The target is an SRPBCC domain-containing protein from Streptomyces.

Target sequence: MREISTYVDVDAGPGLVWEVLTDFTRYPDWNPYIRAVTGEIQVGATLALQTQPAKGRPVNFKARVTAVTEGVEIRWAGGLPIPGLFGGDHGFALNPHNGGTRVVQDERFSGLLVPVMSSISIIDRTLENFERMNQPLKEWVEAKASAGAGR

Starting minibinder sequence: SNKITKLVIAIEALIVRVKALIARSEKDGDKVLTEILELIELILQAKVKKLKSVNADPRVSARRKQAVYNYSDRVARIISPYVAKVEREANQ

Backbone model:
């Protein structure tokens, strides 16, 4: 199993960060990597995702929601439709931090193909794309907090 | 090295089949299947490259050549039934 992780510190409470992360209709407005998400925020539901890597064509895939704890964590998992071959479990975790929120993104990669995916840079490129989301998330949440008079 | 060469040939044949499926799924507008198949091709191409590299390099031990063979063979054996499944579904 291989894990990647990144974080950003946001000057707003976890509730507002949660609202932003779970409002899939606004993702095109702030998220440079996850351009569209459709589906229910419910464990077991299937999400359809469209992503735009920094390099290359858009990537479309489906994932199943694996965890939802309001104000704390949302996770979804996808992979190749061949059991045991390759999968990833991606999540956002919200931790209180210095009066605001530390938003941690991570992905846990598993399966037979983890060494191959590392060797062709897919895992490192995924980390780079997660890092691309950090500043836009911070800016969007903090702007929303200012507009809502301290929300 | 003879079995490495045989495996390379088998994987290259599988790549040809995957490329045909990619062309079909693109024509059909199936973006999700296209992305899956493109990743599968990338994986198979990486294994062909690695197998050829170790086969051609006298500095690579027999044990390492066998490890590369075993892993590549397992990857191909798991992928092959999926490709066959997609081919059958495309004909329905």
């Amino acid at each position: 199993m291989r894990e990647i992780s990144t974080y950003v510190d946001v000057d707003a409470g976890p509730g507002l960060v949660w609202e932003v992360l779970t409002d899939f209709t606004r993702y095109p407005d702030w998220n440079p990597y996850i351009r569209a998400v459709t589906g229910e925020i419910q464990v077991g539901a299937t999400l359809a995702l469209q992503t735009q890597p920094a390099k290359g064509r858009p990537v479309n895939f489906k994932a199943r929601v694996t965890a939802v704890t309001e104000g704390v964590e949302i996770r979804w998992a996808g992979g190749l439709p061949i059991p045991g071959l390759f999968g990833g479990d991606h999540g956002f975790a919200l931790n209180p931090h210095n009066g605001g929120t530390r938003v941690v993104q991570d992905e846990r990669f598993s399966g037979l193909l983890v060494p191959v995916m590392s060797s062709i840079s897919i895992i490192d490129r995924t980390l780079e794309n997660f890092e691309r989301m950090n500043q836009p998330l911070k800016e969007w949440v903090e702007a929303k907090a200012s507009a809502g008079a301290g929300r | 090295s003879n079995k490495i060469t045989k495996l390379v040939i088998a994987i290259e044949a599988l790549i040809v089949r995957v490329k045909a499926l990619i062309a079909r799924s693109e024509k059909d507008g199936d973006k999700v299947l296209t992305e899956i198949l493109e990743l599968i091709e990338l994986i198979l191409q990486a294994k062909v490259k690695k197998l050829k590299s170790v086969n051609a390099d006298p500095r690579v031990s027999a044990r390492r050549k066998q490890a590369v063979y075993n892993y590549s063979d397992r990857v191909a054996r798991i992928i092959s039934p999926y490709v066959a499944k997609v081919e059958r579904e495309a004909n329905q």

All structures and binding outcomes here were computed, and none was checked by experiment.

## Y71 to V

The first mutation, Y to V at position 71 in the binder's third helix, was predicted to impair binding. The tyrosine had hydrogen-bonded to the backbone of target L112 and lain against L112, P115 and V116. Valine has neither the reach nor the hydroxyl, a likely explanation, although the mutant could not be placed reliably on the target. The starting sequence remained the working design.

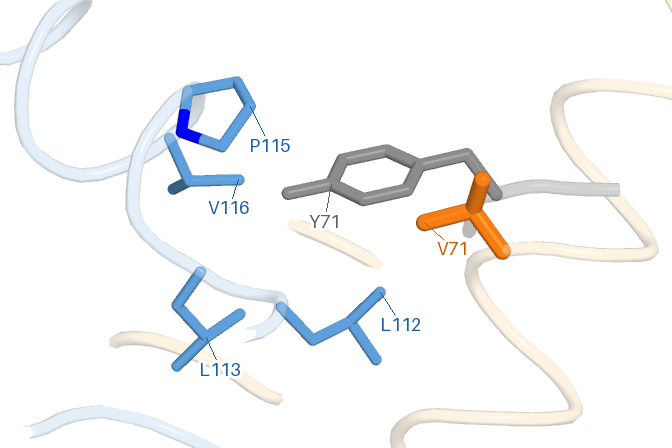
Y to V at position 71, with the old side chain in gray, the new one in orange, and target L112, L113, P115 and V116 in blue. Here and below, any dashes link polar atoms that lie close in one sampled model; the text counts only contacts that most of the models share.

## E35 to S

Predicted binding was greatly improved by E to S at position 35, in the second helix. Glutamate had simply rested on target V59, whereas serine contacted both V59 and N60 and hydrogen-bonded to the N60 backbone. A short polar side chain probably let the helix settle against this strand. Elsewhere, binder V32 and K47 picked up target F61 and V116 respectively, while binder L42 and V75 let go of I120 and L112. This mutant became the working design.

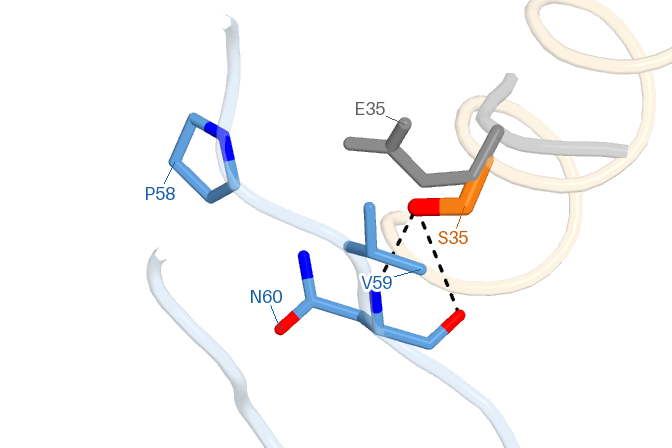
E to S at position 35, beside target P58, V59 and N60.

## E38 to Y

One turn along, E to Y at position 38 left predicted binding essentially unchanged. Tyrosine replaced the salt bridge to target R57 with a hydrogen bond and still lay against the arginine, apparently an even trade. E38 was kept.

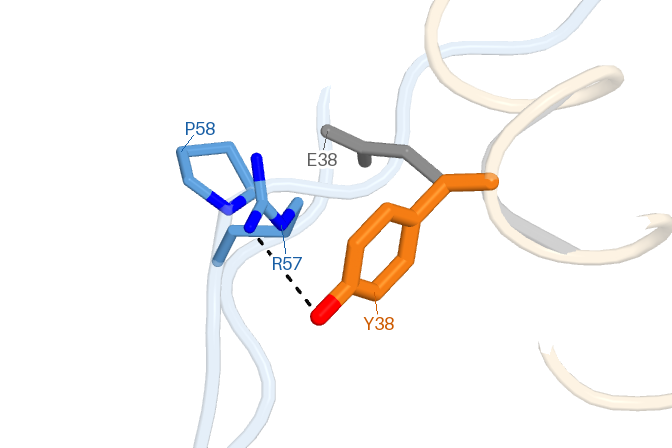
E to Y at position 38, with target R57 and P58.

## I43 to W

The mutant with I to W at position 43, also in the second helix, was a much poorer predicted binder. Isoleucine had fitted against target L113, V116 and M117, and tryptophan held L113 and V116 but lost M117. Binder L39 also lost M117 and binder K47 lost V116, although L42 reached target I122. The bulky ring probably disturbed the fit along this hydrophobic patch, and I43 stayed.

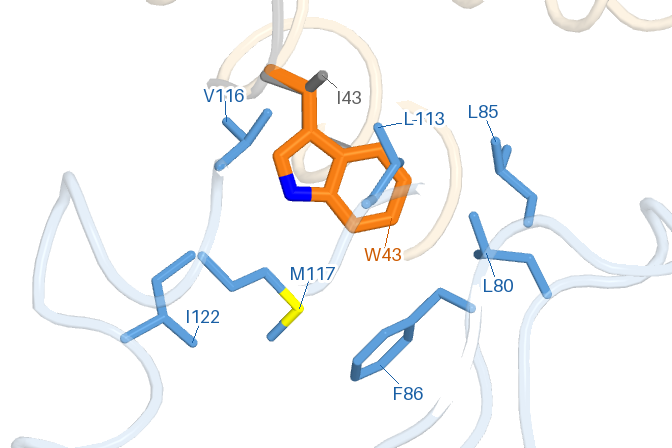
I to W at position 43, among target residues including L113, V116 and M117.

## L39 to M

Changing L to M at position 39 made little difference to predicted binding. From the second helix, methionine reached target L80 and M117 just as leucine had, suggesting that either hydrophobic side chain suits the spot. The working design retained L39.

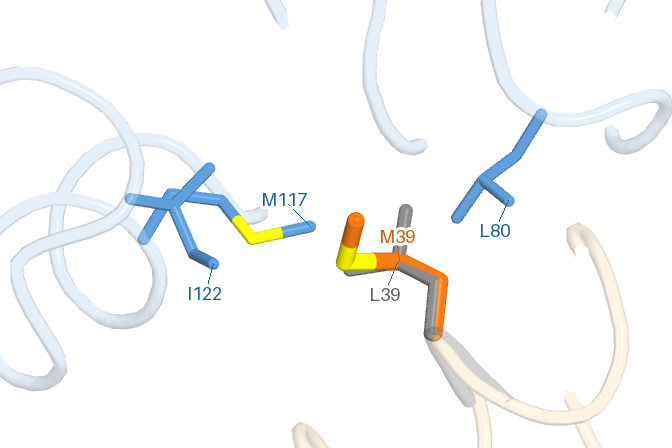
L to M at position 39, near target L80, M117 and I122.

## K47 to L

Further along the second helix, K to L at position 47 was predicted to improve binding. Lysine had leaned on target V116, which leucine only grazed, so the direct contact does not explain the gain. The benefit may have been indirect: binder I36, A46 and V75 gained contacts with target L80, I120 and L112 respectively, while I43 lost target M117. L47 joined S35 in the working design.

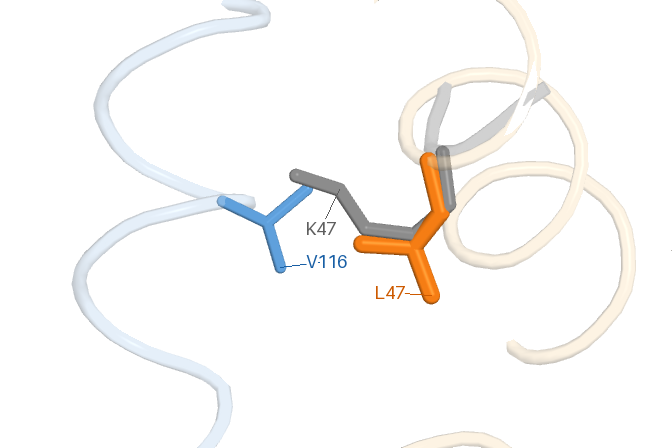
K to L at position 47, beside target V116.

## R63 to K

With R to K at position 63, in the third helix, predicted binding stayed about the same. Neither side chain had a lasting contact with the target, so there was little for this conservative swap to alter. It was not carried forward.

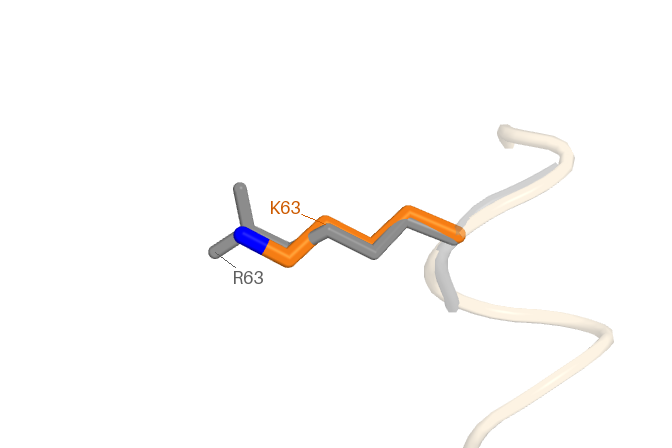
R to K at position 63, with no target residue near enough to draw.

## S35 to Q

S to Q at position 35 was expected to hurt binding badly. Glutamine still touched target V59 and hydrogen-bonded to the backbone of both P58 and N60, but lacked serine's close packing against N60. Binder V32 and A46 lost target F61 and I120, while I43 regained target M117. Hydrogen bonding apparently could not make up for the longer side chain, and S35 was kept.

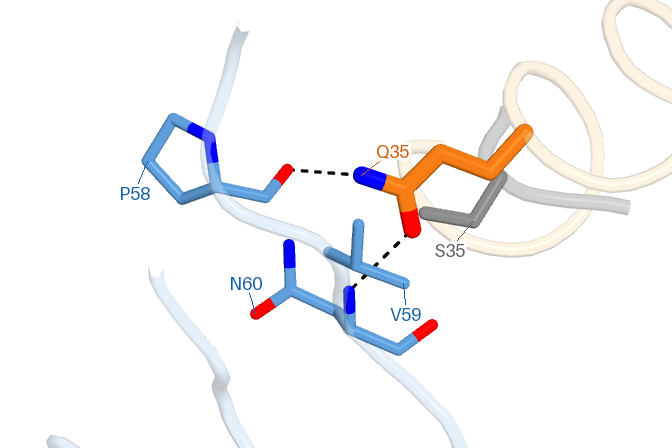
S to Q at position 35, alongside target P58, V59 and N60.

## I78 to V

Trimming I to V at position 78, in the third helix, had no clear effect on predicted binding. Both residues only brushed target I82, L85 and L112, so the missing methyl group probably mattered little. I78 remained.

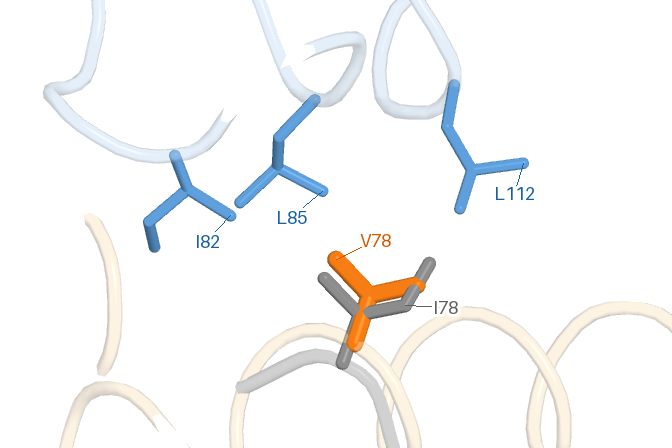
I to V at position 78, near target I82, L85 and L112.

## V75 to M

The mutant with V to M at position 75, on the same helix, was a comparable predicted binder. Methionine preserved valine's contacts with target L112 and L113. Binder I43 regained target M117, while binder I36, A46 and Y71 lost their packing with L80, I120 and L112 respectively, at no apparent net cost. The working design kept V75.

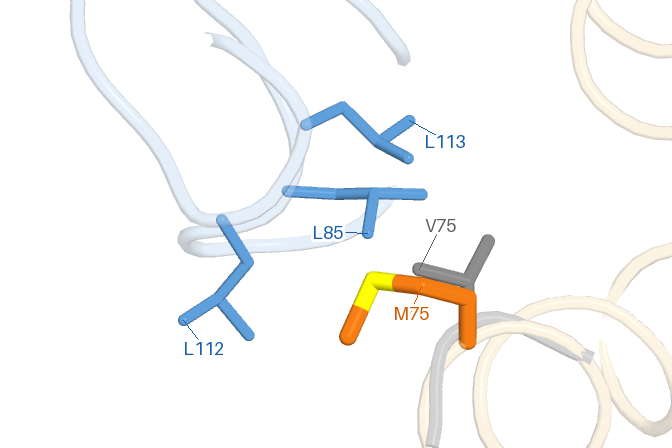
V to M at position 75, with target L85, L112 and L113.

## E38 to S

E to S at position 38 was expected neither to help nor to hurt. Serine gave up the salt bridge and scarcely reached target R57, which suggests that this charge pair contributed little. Glutamate stayed in place.

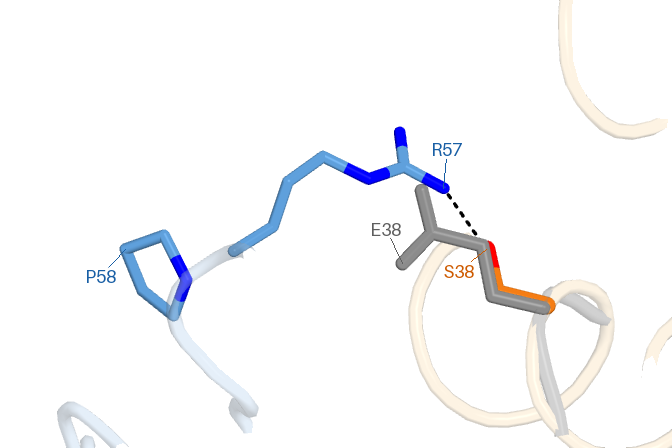
E to S at position 38, near target R57 and P58.

## S35 to Y

Predicted binding was sharply reduced by S to Y at position 35. Tyrosine contacted target V59 but lost both the packing and the backbone hydrogen bond at N60. Binder A46 also left target I120, while I43 recovered target M117. The ring was presumably too large to put its hydroxyl where serine's had been, and the mutation was dropped.

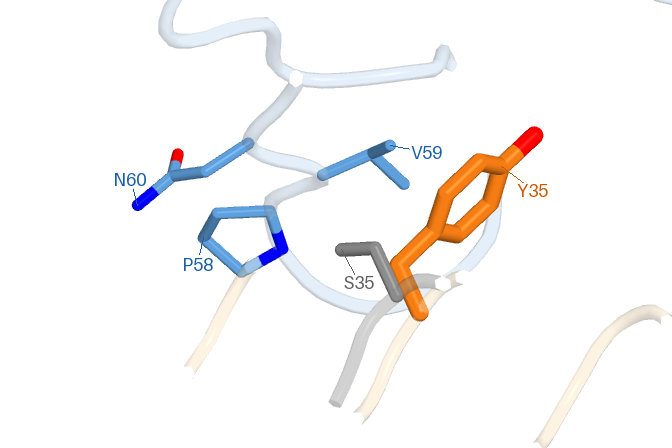
S to Y at position 35, with target P58, V59 and N60.

## I36 to M

At the neighbouring site, I to M at position 36 left predicted binding much as it was. Methionine covered target L80 and P81 as isoleucine had, and a new contact between binder L39 and target F86 brought no evident benefit. I36 was retained.

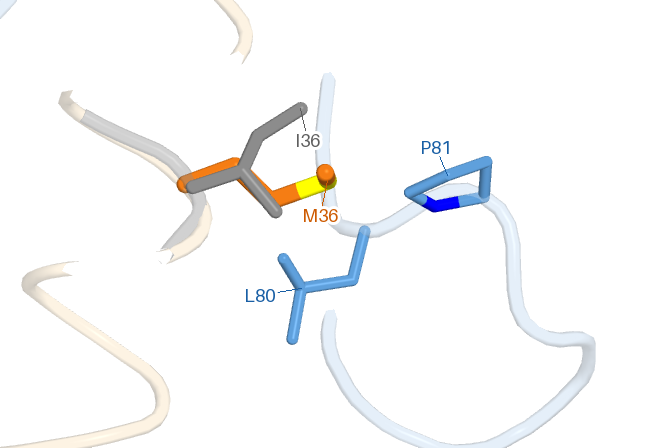
I to M at position 36, beside target L80 and P81.

## S35 to A

S to A at position 35 gave a poorer predicted binder, though the drop was smaller than with glutamine or tyrosine. Alanine made only glancing contact with target V59 and N60 and lost the hydrogen bond. Again, binder A46 lost target I120 and binder I43 regained M117. Taken together, the variants suggest that this site favors small size and a hydrogen-bonding group in combination. Serine stayed.

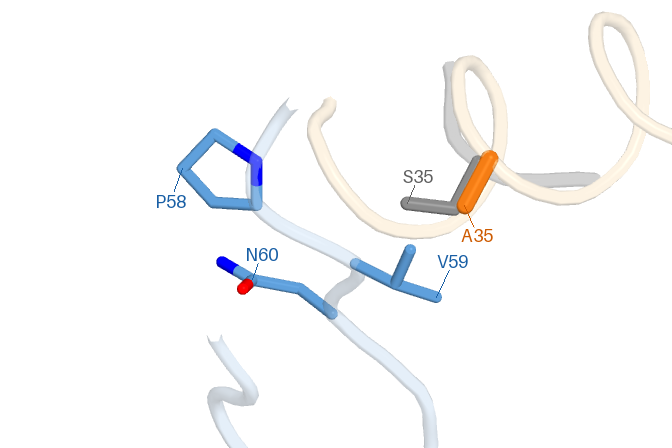
S to A at position 35, near target P58, V59 and N60.

## E38 to D

Predicted binding held steady after E to D at position 38. The shorter acid preserved the salt bridge to target R57, at a position that had already tolerated losing it. The mutation was not adopted.

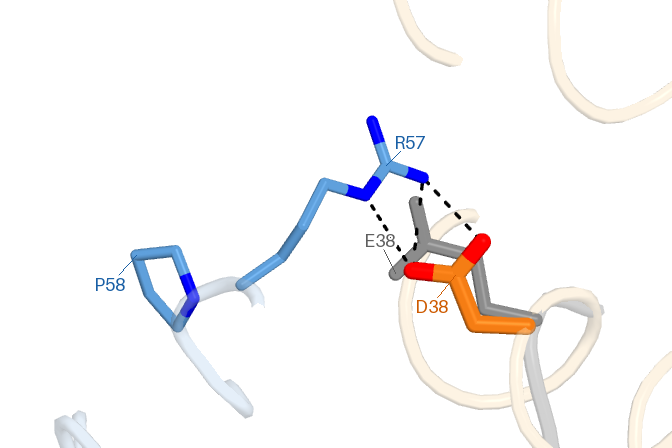
E to D at position 38, beside target R57 and P58.

## E26 to H

In the first helix, E to H at position 26 was predicted to leave binding about the same. Glutamate had formed a salt bridge with target R57, whereas histidine made no consistent target contact, so this charge pair also seemed dispensable. E26 was kept.

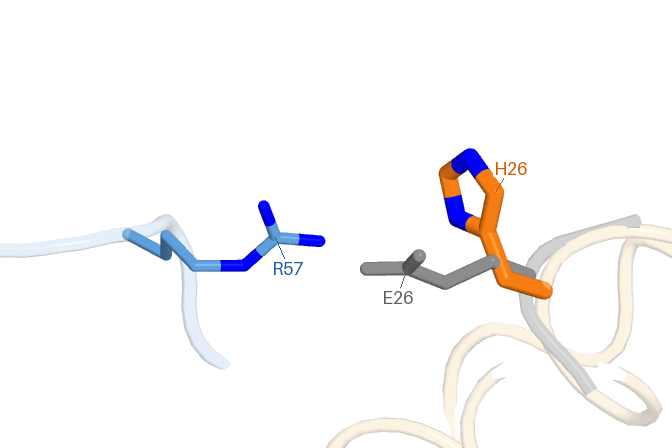
E to H at position 26, with target R57.

## What the predictions favor

The best design carried E to S at position 35 and K to L at position 47. It was a far better predicted binder than the start, with a confidently modelled interface.

Final sequence: SNKITKLVIAIEALIVRVKALIARSEKDGDKVLTSILELIELILQALVKKLKSVNADPRVSARRKQAVYNYSDRVARIISPYVAKVEREANQ

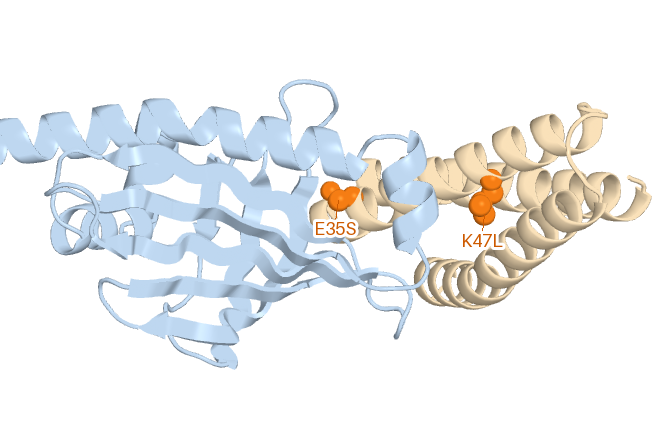
The final complex, with the target in pale blue, the binder in pale orange and the side chains that differ from the start as orange spheres.

The binder's second and third helices carried most of the interface. The clearest predicted preference was for serine at position 35, small and able to hydrogen-bond to the backbone of target N60. On the hydrophobic surface around target L112, L113 and V116, the predictions favored tyrosine over valine at binder position 71, isoleucine over tryptophan at 43, and leucine over lysine at 47, the last perhaps indirectly.

Medium-sized hydrophobic residues suited binder positions 36, 39 and 75, where methionine served about equally well. Binder K31, V32, A46, R74 and Y82 also made contacts but were never varied. Either salt bridge to target R57 could be removed alone with little predicted effect, though they were never removed together. The predictions argue against long or bulky side chains at binder position 35, losing the hydroxyl there, crowding position 43 with a large ring, and cutting Y71 down to a small aliphatic residue.